Mutating an antibody against a winged helix-turn-helix domain

The target is a winged helix-turn-helix domain-containing protein from Actinomycetota: MFTSALTPTEYAICEYLARHPGQVMSRAQIREAVLGWESDADDAAISMQVSRARRKLSEAGADPIATVWGMGYKWQL

The starting antibody Fv, with its heavy (H:) and light (L:) chains each numbered sequentially and unprefixed residues belonging to the target, is: VH: DVQLQQSGAELVRPGASVKLSCKASGYTFTDHNMHWVKQTPVHGLEWIGAISPEDGVTAYSQKFKGKATKTADKSSSTAYMELRSLTSEDSAVYYCTIGGPPHDDFGYWGQGTLVTVSS VL: DIVMTQSPKSMSMSVGERVTLSCKASENVEDEFSWYQQKPEQSPKLLIYGASRRYTGVPDRFTGSGSATDFTLTLSSVQAEDLADYYCGQQFNDLVTFGAGTKLELK

Every structure and binding outcome here comes from computational prediction, and none has been measured.

1. This variant changes H to L at position H:35, P to G at H:101 and F to H at L:92. The old residues rest against W69, A66 and the helical patch A44, S47 and M48, respectively. How would you characterise the predicted impact on the bound state? It is greatly destabilised, and no reliable pose emerges. Disturbing three packing sites at once may be too much, but their separate costs are unknown.

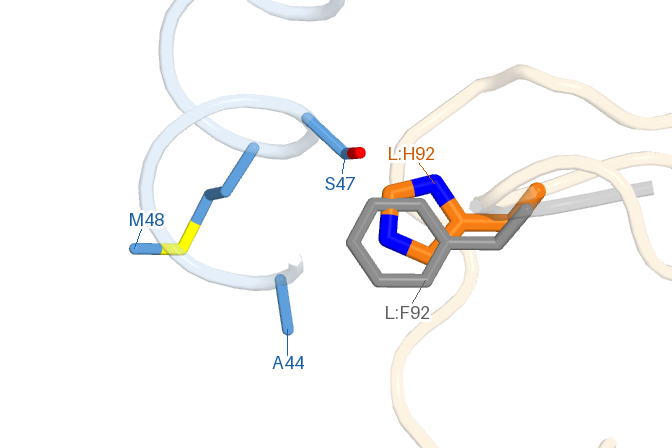
F to H at L:92 beside A44, S47 and M48, with the old side chain gray, the new one orange and target residues blue. In every panel, a dashed line is a polar contact in that particular model; the text goes by what most predictions agree on, which may be fewer bonds.

2. Here E becomes L at H:54, V becomes I at H:57 and D becomes T at H:104. H:E54 has no lasting contact, H:V57 lies against G70 and M71, and H:D104 packs and hydrogen-bonds with W69. Is the variant predicted to hold on as well as before? No, far less well. The model cannot place it confidently. Losing the aspartate's bond is one possible cause.

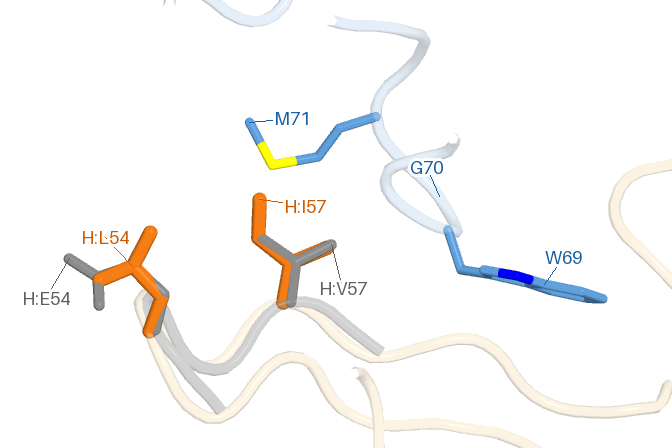
V to I at H:57 and E to L at H:54, overlaid on the earlier design's pose, with W69, G70 and M71.

3. The mutations are S to G at H:52, which grazes V68, D to G at H:104, which bonds to W69, and F to Y at L:92, which covers A44, S47 and M48. Are they expected to help or hurt? They hurt badly, leaving no dependable pose. Glycines remove side chains and add flexibility, which could unsettle both heavy-chain loops.

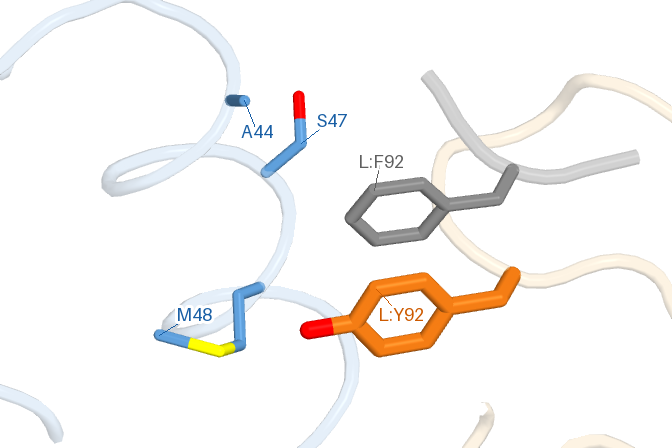
F to Y at L:92 beside A44, S47 and M48.

4. A single mutation changes E to N at L:30, in CDR-L1. The glutamate lies along M48, S51 and R52 and forms a salt bridge with R52. What happens to the modelled bound state? It is stabilised, and this becomes the working design. L:N30 gives up R52 but keeps the other packing and hydrogen-bonds to S51, while L:D31 loses its own bond to S51. L:N28 now reaches M48. The shorter, neutral side chain may let the loop fit the helix better.

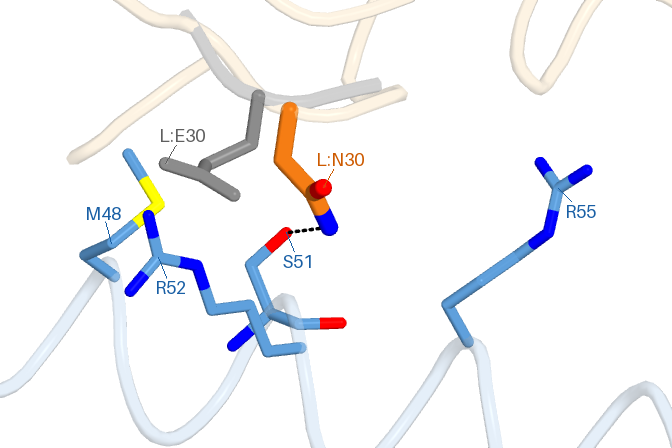
E to N at L:30 with M48, S51, R52 and R55.

5. Next come D to Y at H:55, H to R at H:103 and N back to E at L:30. H:D55 only brushes V68 and M71, H:H103 hydrogen-bonds to R54, and L:N30 contacts M48 and S51. Does the predicted hold remain as good? Yes, and it is far better, so this becomes the working design.

H:Y55 spreads over V24, V68 and M71 and hydrogen-bonds to K74, whereas H:R103 scarcely meets R54. L:E30 regains its salt bridge and H:N33 adds a bond to the W69 backbone, though L:N28 leaves M48 and L:D31 loses a salt bridge to R55. With L:30 restored, the gain over the start belongs to the heavy-chain pair. An aromatic ring covering a hydrophobic patch is the likelier explanation, but it is not tested alone.

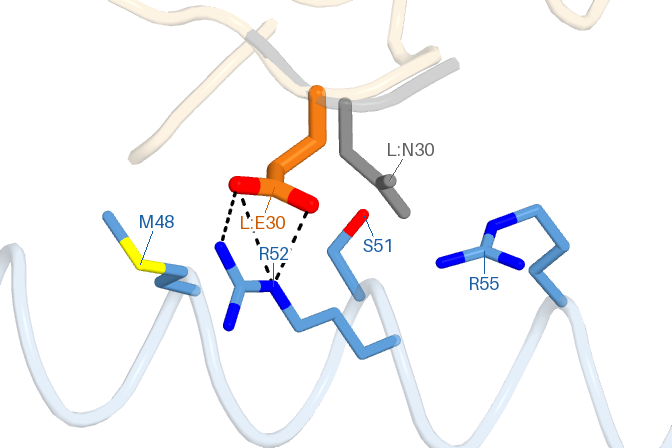
N to E at L:30 with M48, S51, R52 and R55.

6. This variant changes E to D at L:32, R to Y at L:53 and N to L at L:93. The originals hydrogen-bond to S51, to S58, and to R27 and S47, respectively. Do the mutations help or hurt in the prediction? They hurt greatly. L:D32 keeps its bond but loses packing on S51, L:Y53 just grazes E59, and L:L93 rests on R27, D43 and A44 without hydrogen bonds. Hydrophobic contact seems a poor substitute on this polar surface.

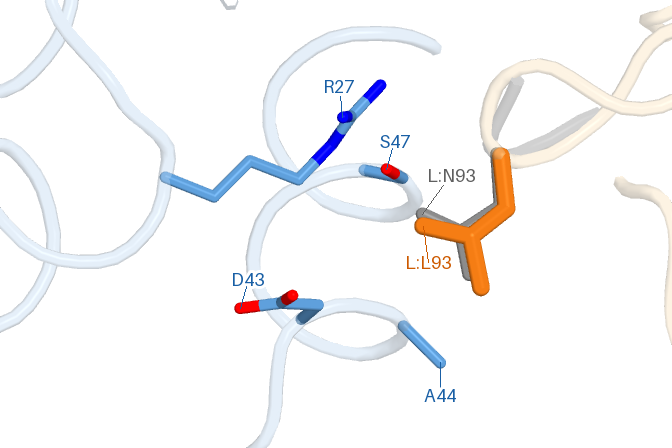
N to L at L:93 with R27, D43, A44 and S47.

7. Now N becomes L at H:33, A becomes G at H:50 and N becomes Y at L:93. Both heavy-chain residues touch W69, H:N33 also bonds to the T67 and W69 backbone, and L:N93 bonds to R27 and S47. How does the computed bound state respond? It is severely destabilised, with no trustworthy pose. Removing both asparagines probably strips polar anchors from two regions.

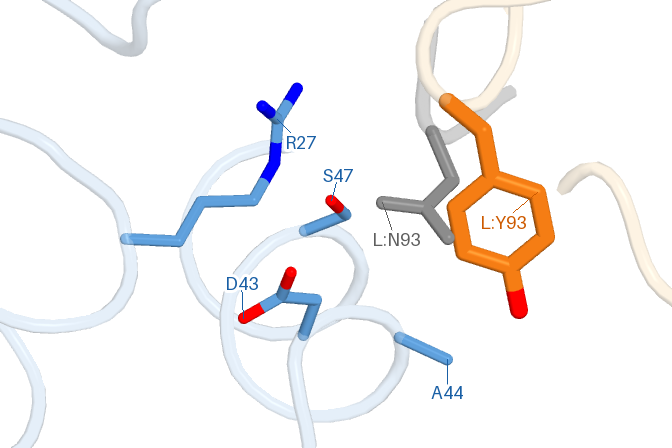
N to Y at L:93 with R27, D43, A44 and S47.

8. The only mutation is Q to N at L:91, a CDR-L3 residue lying against W69. Is the variant expected to hold on as well? Yes, about as well, and the working design stays unchanged. L:N91 still meets W69, so the shorter amide apparently suffices.

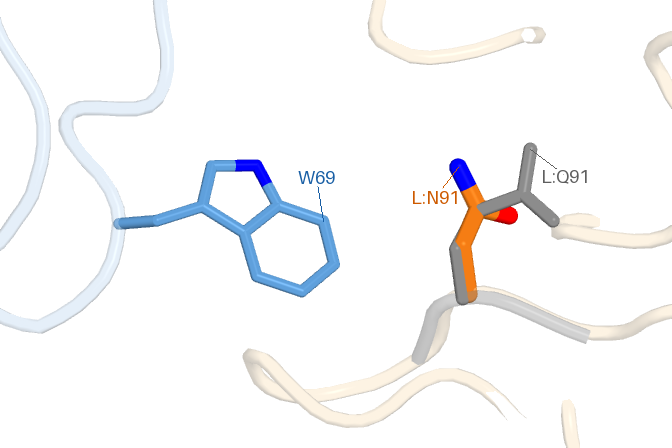
Q to N at L:91 beside W69.

9. The mutations are D to Q at H:104, E to M at L:30 and F to Y at L:92. The old residues supply a hydrogen bond to W69, a salt bridge to R52 and packing on A44, S47 and M48. Is the predicted effect helpful or harmful? It is very harmful. H:Q104 and L:M30 keep their packing but lose those polar links. L:Y92 touches S47 and bonds to the M48 backbone, but both it and L:N93 leave A44. L:E32 gains a salt bridge to R54 as H:P102 loses its backbone bond there. Variant 4 does well without the R52 bridge, so suspicion falls more on H:104 and L:92.

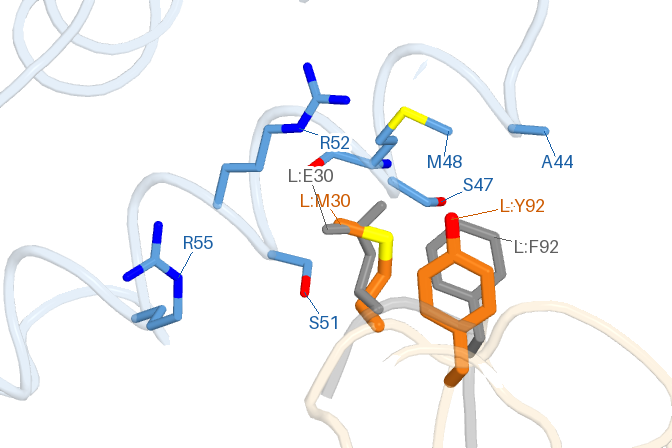
E to M at L:30 and F to Y at L:92 with A44, S47, M48, S51, R52 and R55.

10. Here V becomes S at H:57, D becomes P at H:105 and L becomes Q at L:95. H:V57 sits against G70 and M71, H:D105 has no stable contact, and L:L95 skims W69. How would you describe the effect on the predicted bound state? It is stabilised, giving a new working design. H:S57 hydrogen-bonds to the W69 backbone and still touches M71, while H:P105 and L:Q95 remain peripheral. A CDR-H3 backbone bond from H:P102 to R54 gives way to one from H:R103 to D63. Serine plausibly suits the exposed target backbone, though proline may also help by stiffening CDR-H3.

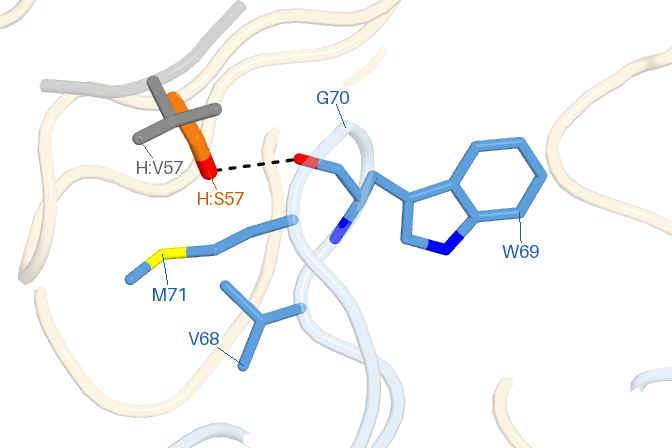
V to S at H:57 with V68, W69, G70 and M71.

11. This variant changes R to Y at H:103, E to H at L:32 and F to W at L:92. H:R103 packs against R55 and bonds through its backbone to D63, L:E32 bonds to S51, and L:F92 covers A44, S47 and M48. Does it hold on as well in the model? No, much less well. H:Y103 loses the D63 bond and hardly reaches R54 or R55, L:H32 keeps its S51 contacts, and L:W92 trades A44 for S51. The larger ring may fit poorly, and losing an acid near the target's arginines could add to the cost.

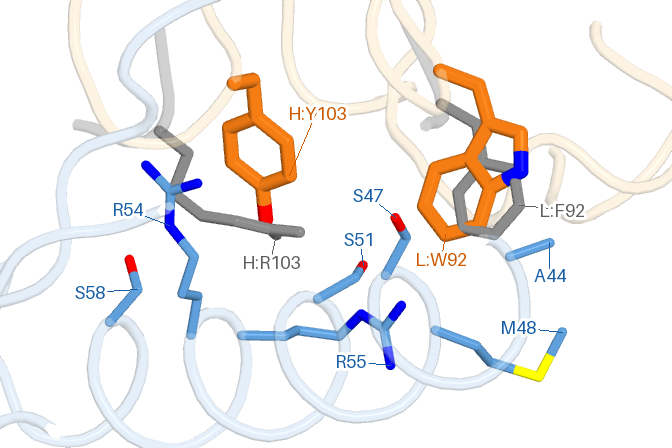
F to W at L:92 and R to Y at H:103 with A44, S47, M48, S51, R54, R55 and S58.

12. Two reversions, S to V at H:57 and R to H at H:103, accompany D to N at L:94. The outgoing residues bond to the W69 backbone, D63 and R27, respectively. Should this help or hurt predicted binding? It hurts. All three links disappear, although L:N94 keeps its W69 packing and G70 backbone bond, and H:P101 now touches D63. A neutral amide cannot form aspartate's salt bridge with R27, which may explain part of the decline.

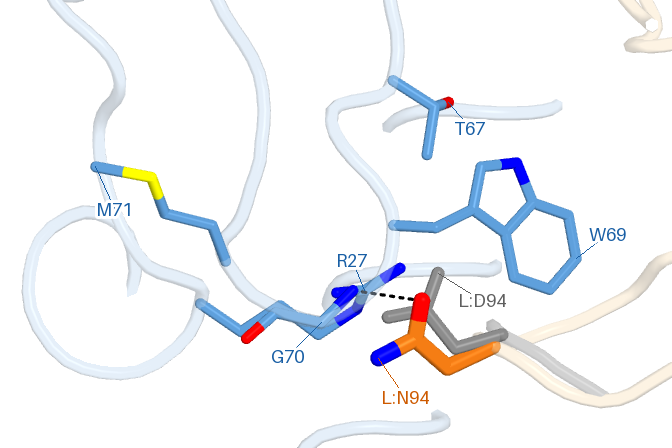
D to N at L:94 with R27, T67, W69, G70 and M71.

13. The mutation N to L at H:33 is made alone. This CDR-H1 asparagine touches W69 and bonds to the backbone of T67 and W69. What is the computed impact on the bound state? It is destabilised. Leucine keeps the W69 packing but forms neither bond, and H:A50 loses touch with W69. Similar size is apparently not enough where the target backbone needs a polar partner.

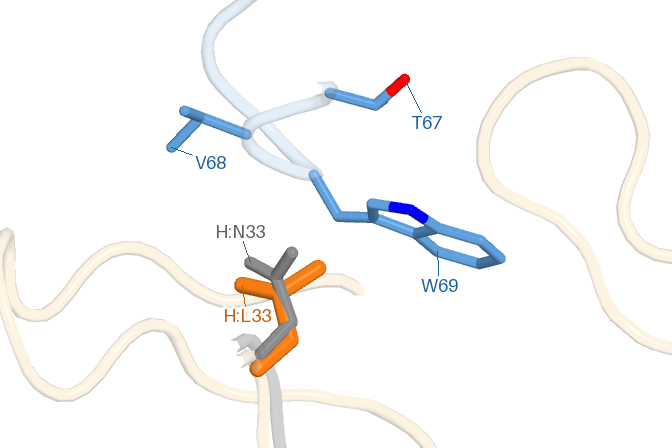
N to L at H:33 with T67, V68 and W69.

14. Next, A becomes M at H:50, P becomes H at H:102 and Q becomes V at L:91. H:A50 and L:Q91 flank W69, while H:P102 lightly brushes S58 and D63. Is the modelled hold as good as before? No, it is weaker. H:M50 and L:V91 still touch W69, H:H102 makes no lasting contact, and L:N28 reaches M48. However, H:N33 loses both backbone bonds and its W69 packing, perhaps because methionine crowds the pocket.

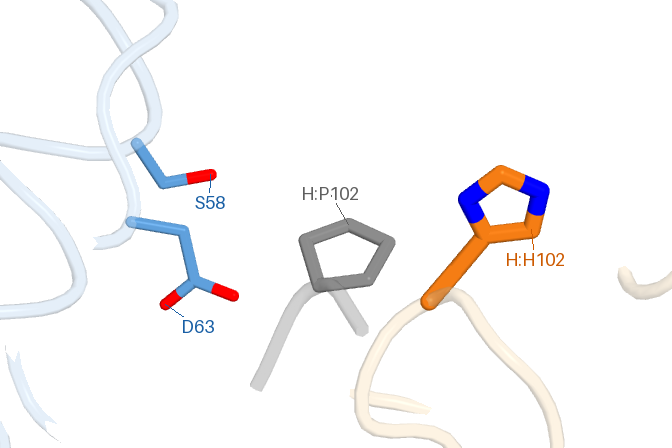
P to H at H:102 with S58 and D63.

15. The mutations are N to H at H:33, S to A at H:52 and E to F at L:32. H:N33 bonds to the T67 and W69 backbone, H:S52 grazes V68, and L:E32 bonds to S51. Are they predicted to help or hurt? They hurt severely, and no confident placement is found. Rings may be poor replacements for these two hydrogen-bonding side chains, though neither is isolated.

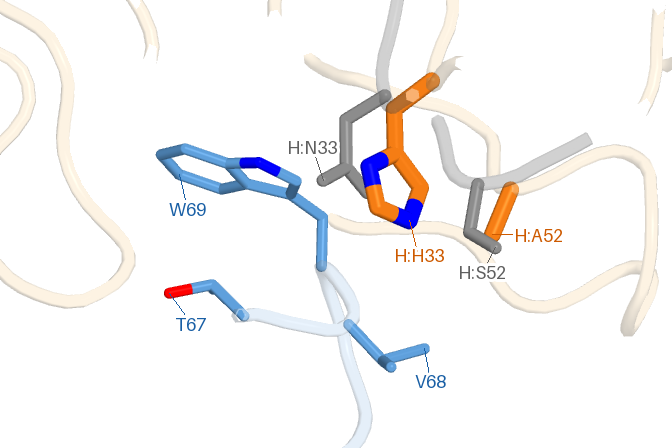
N to H at H:33 and S to A at H:52 with T67, V68 and W69.

The best design is variant 10, with a confidently modelled interface and far better predicted binding than the start. It carries H:Y55, H:S57, H:R103, H:P105 and L:Q95: VH: DVQLQQSGAELVRPGASVKLSCKASGYTFTDHNMHWVKQTPVHGLEWIGAISPEYGSTAYSQKFKGKATKTADKSSSTAYMELRSLTSEDSAVYYCTIGGPPRDPFGYWGQGTLVTVSS VL: DIVMTQSPKSMSMSVGERVTLSCKASENVEDEFSWYQQKPEQSPKLLIYGASRRYTGVPDRFTGSGSATDFTLTLSSVQAEDLADYYCGQQFNDQVTFGAGTKLELK

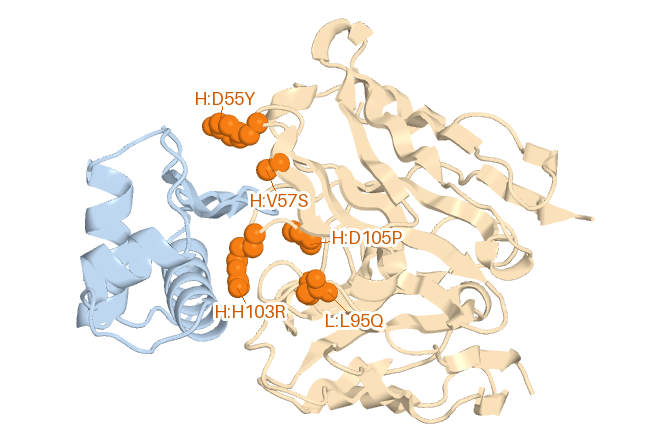
The whole final complex, with the target pale blue, the binder pale orange and side chains that differ from the start as orange spheres.

The predictions favor a binder that encloses the target's loop residue W69, here with H:N33, H:H35, H:W47, H:A50, H:A59, L:Q91, L:D94 and L:V96. Small polar side chains suit the nearby backbone: asparagine at H:33, the best-isolated preference, and probably serine at H:57. Tyrosine at H:55 appears to suit V24, V68 and M71 while reaching K74.

On the helices, they favor phenylalanine at L:92 over A44, S47 and M48, asparagine and aspartate at L:93 and L:94 facing R27, and glutamate at L:32 against S51. Arginine at H:103 lies along R55. There is some freedom at L:30 and L:91, where asparagine is accepted.

The predictions argue against trading hydrogen-bonding residues for hydrophobic ones, adding bulk at H:50, or swapping the ring at L:92. Every variant replacing H:D104 also fares badly, although that residue is not among the final design's contacts. Most of these cautions come from combined mutations, so they apply less certainly to any single position.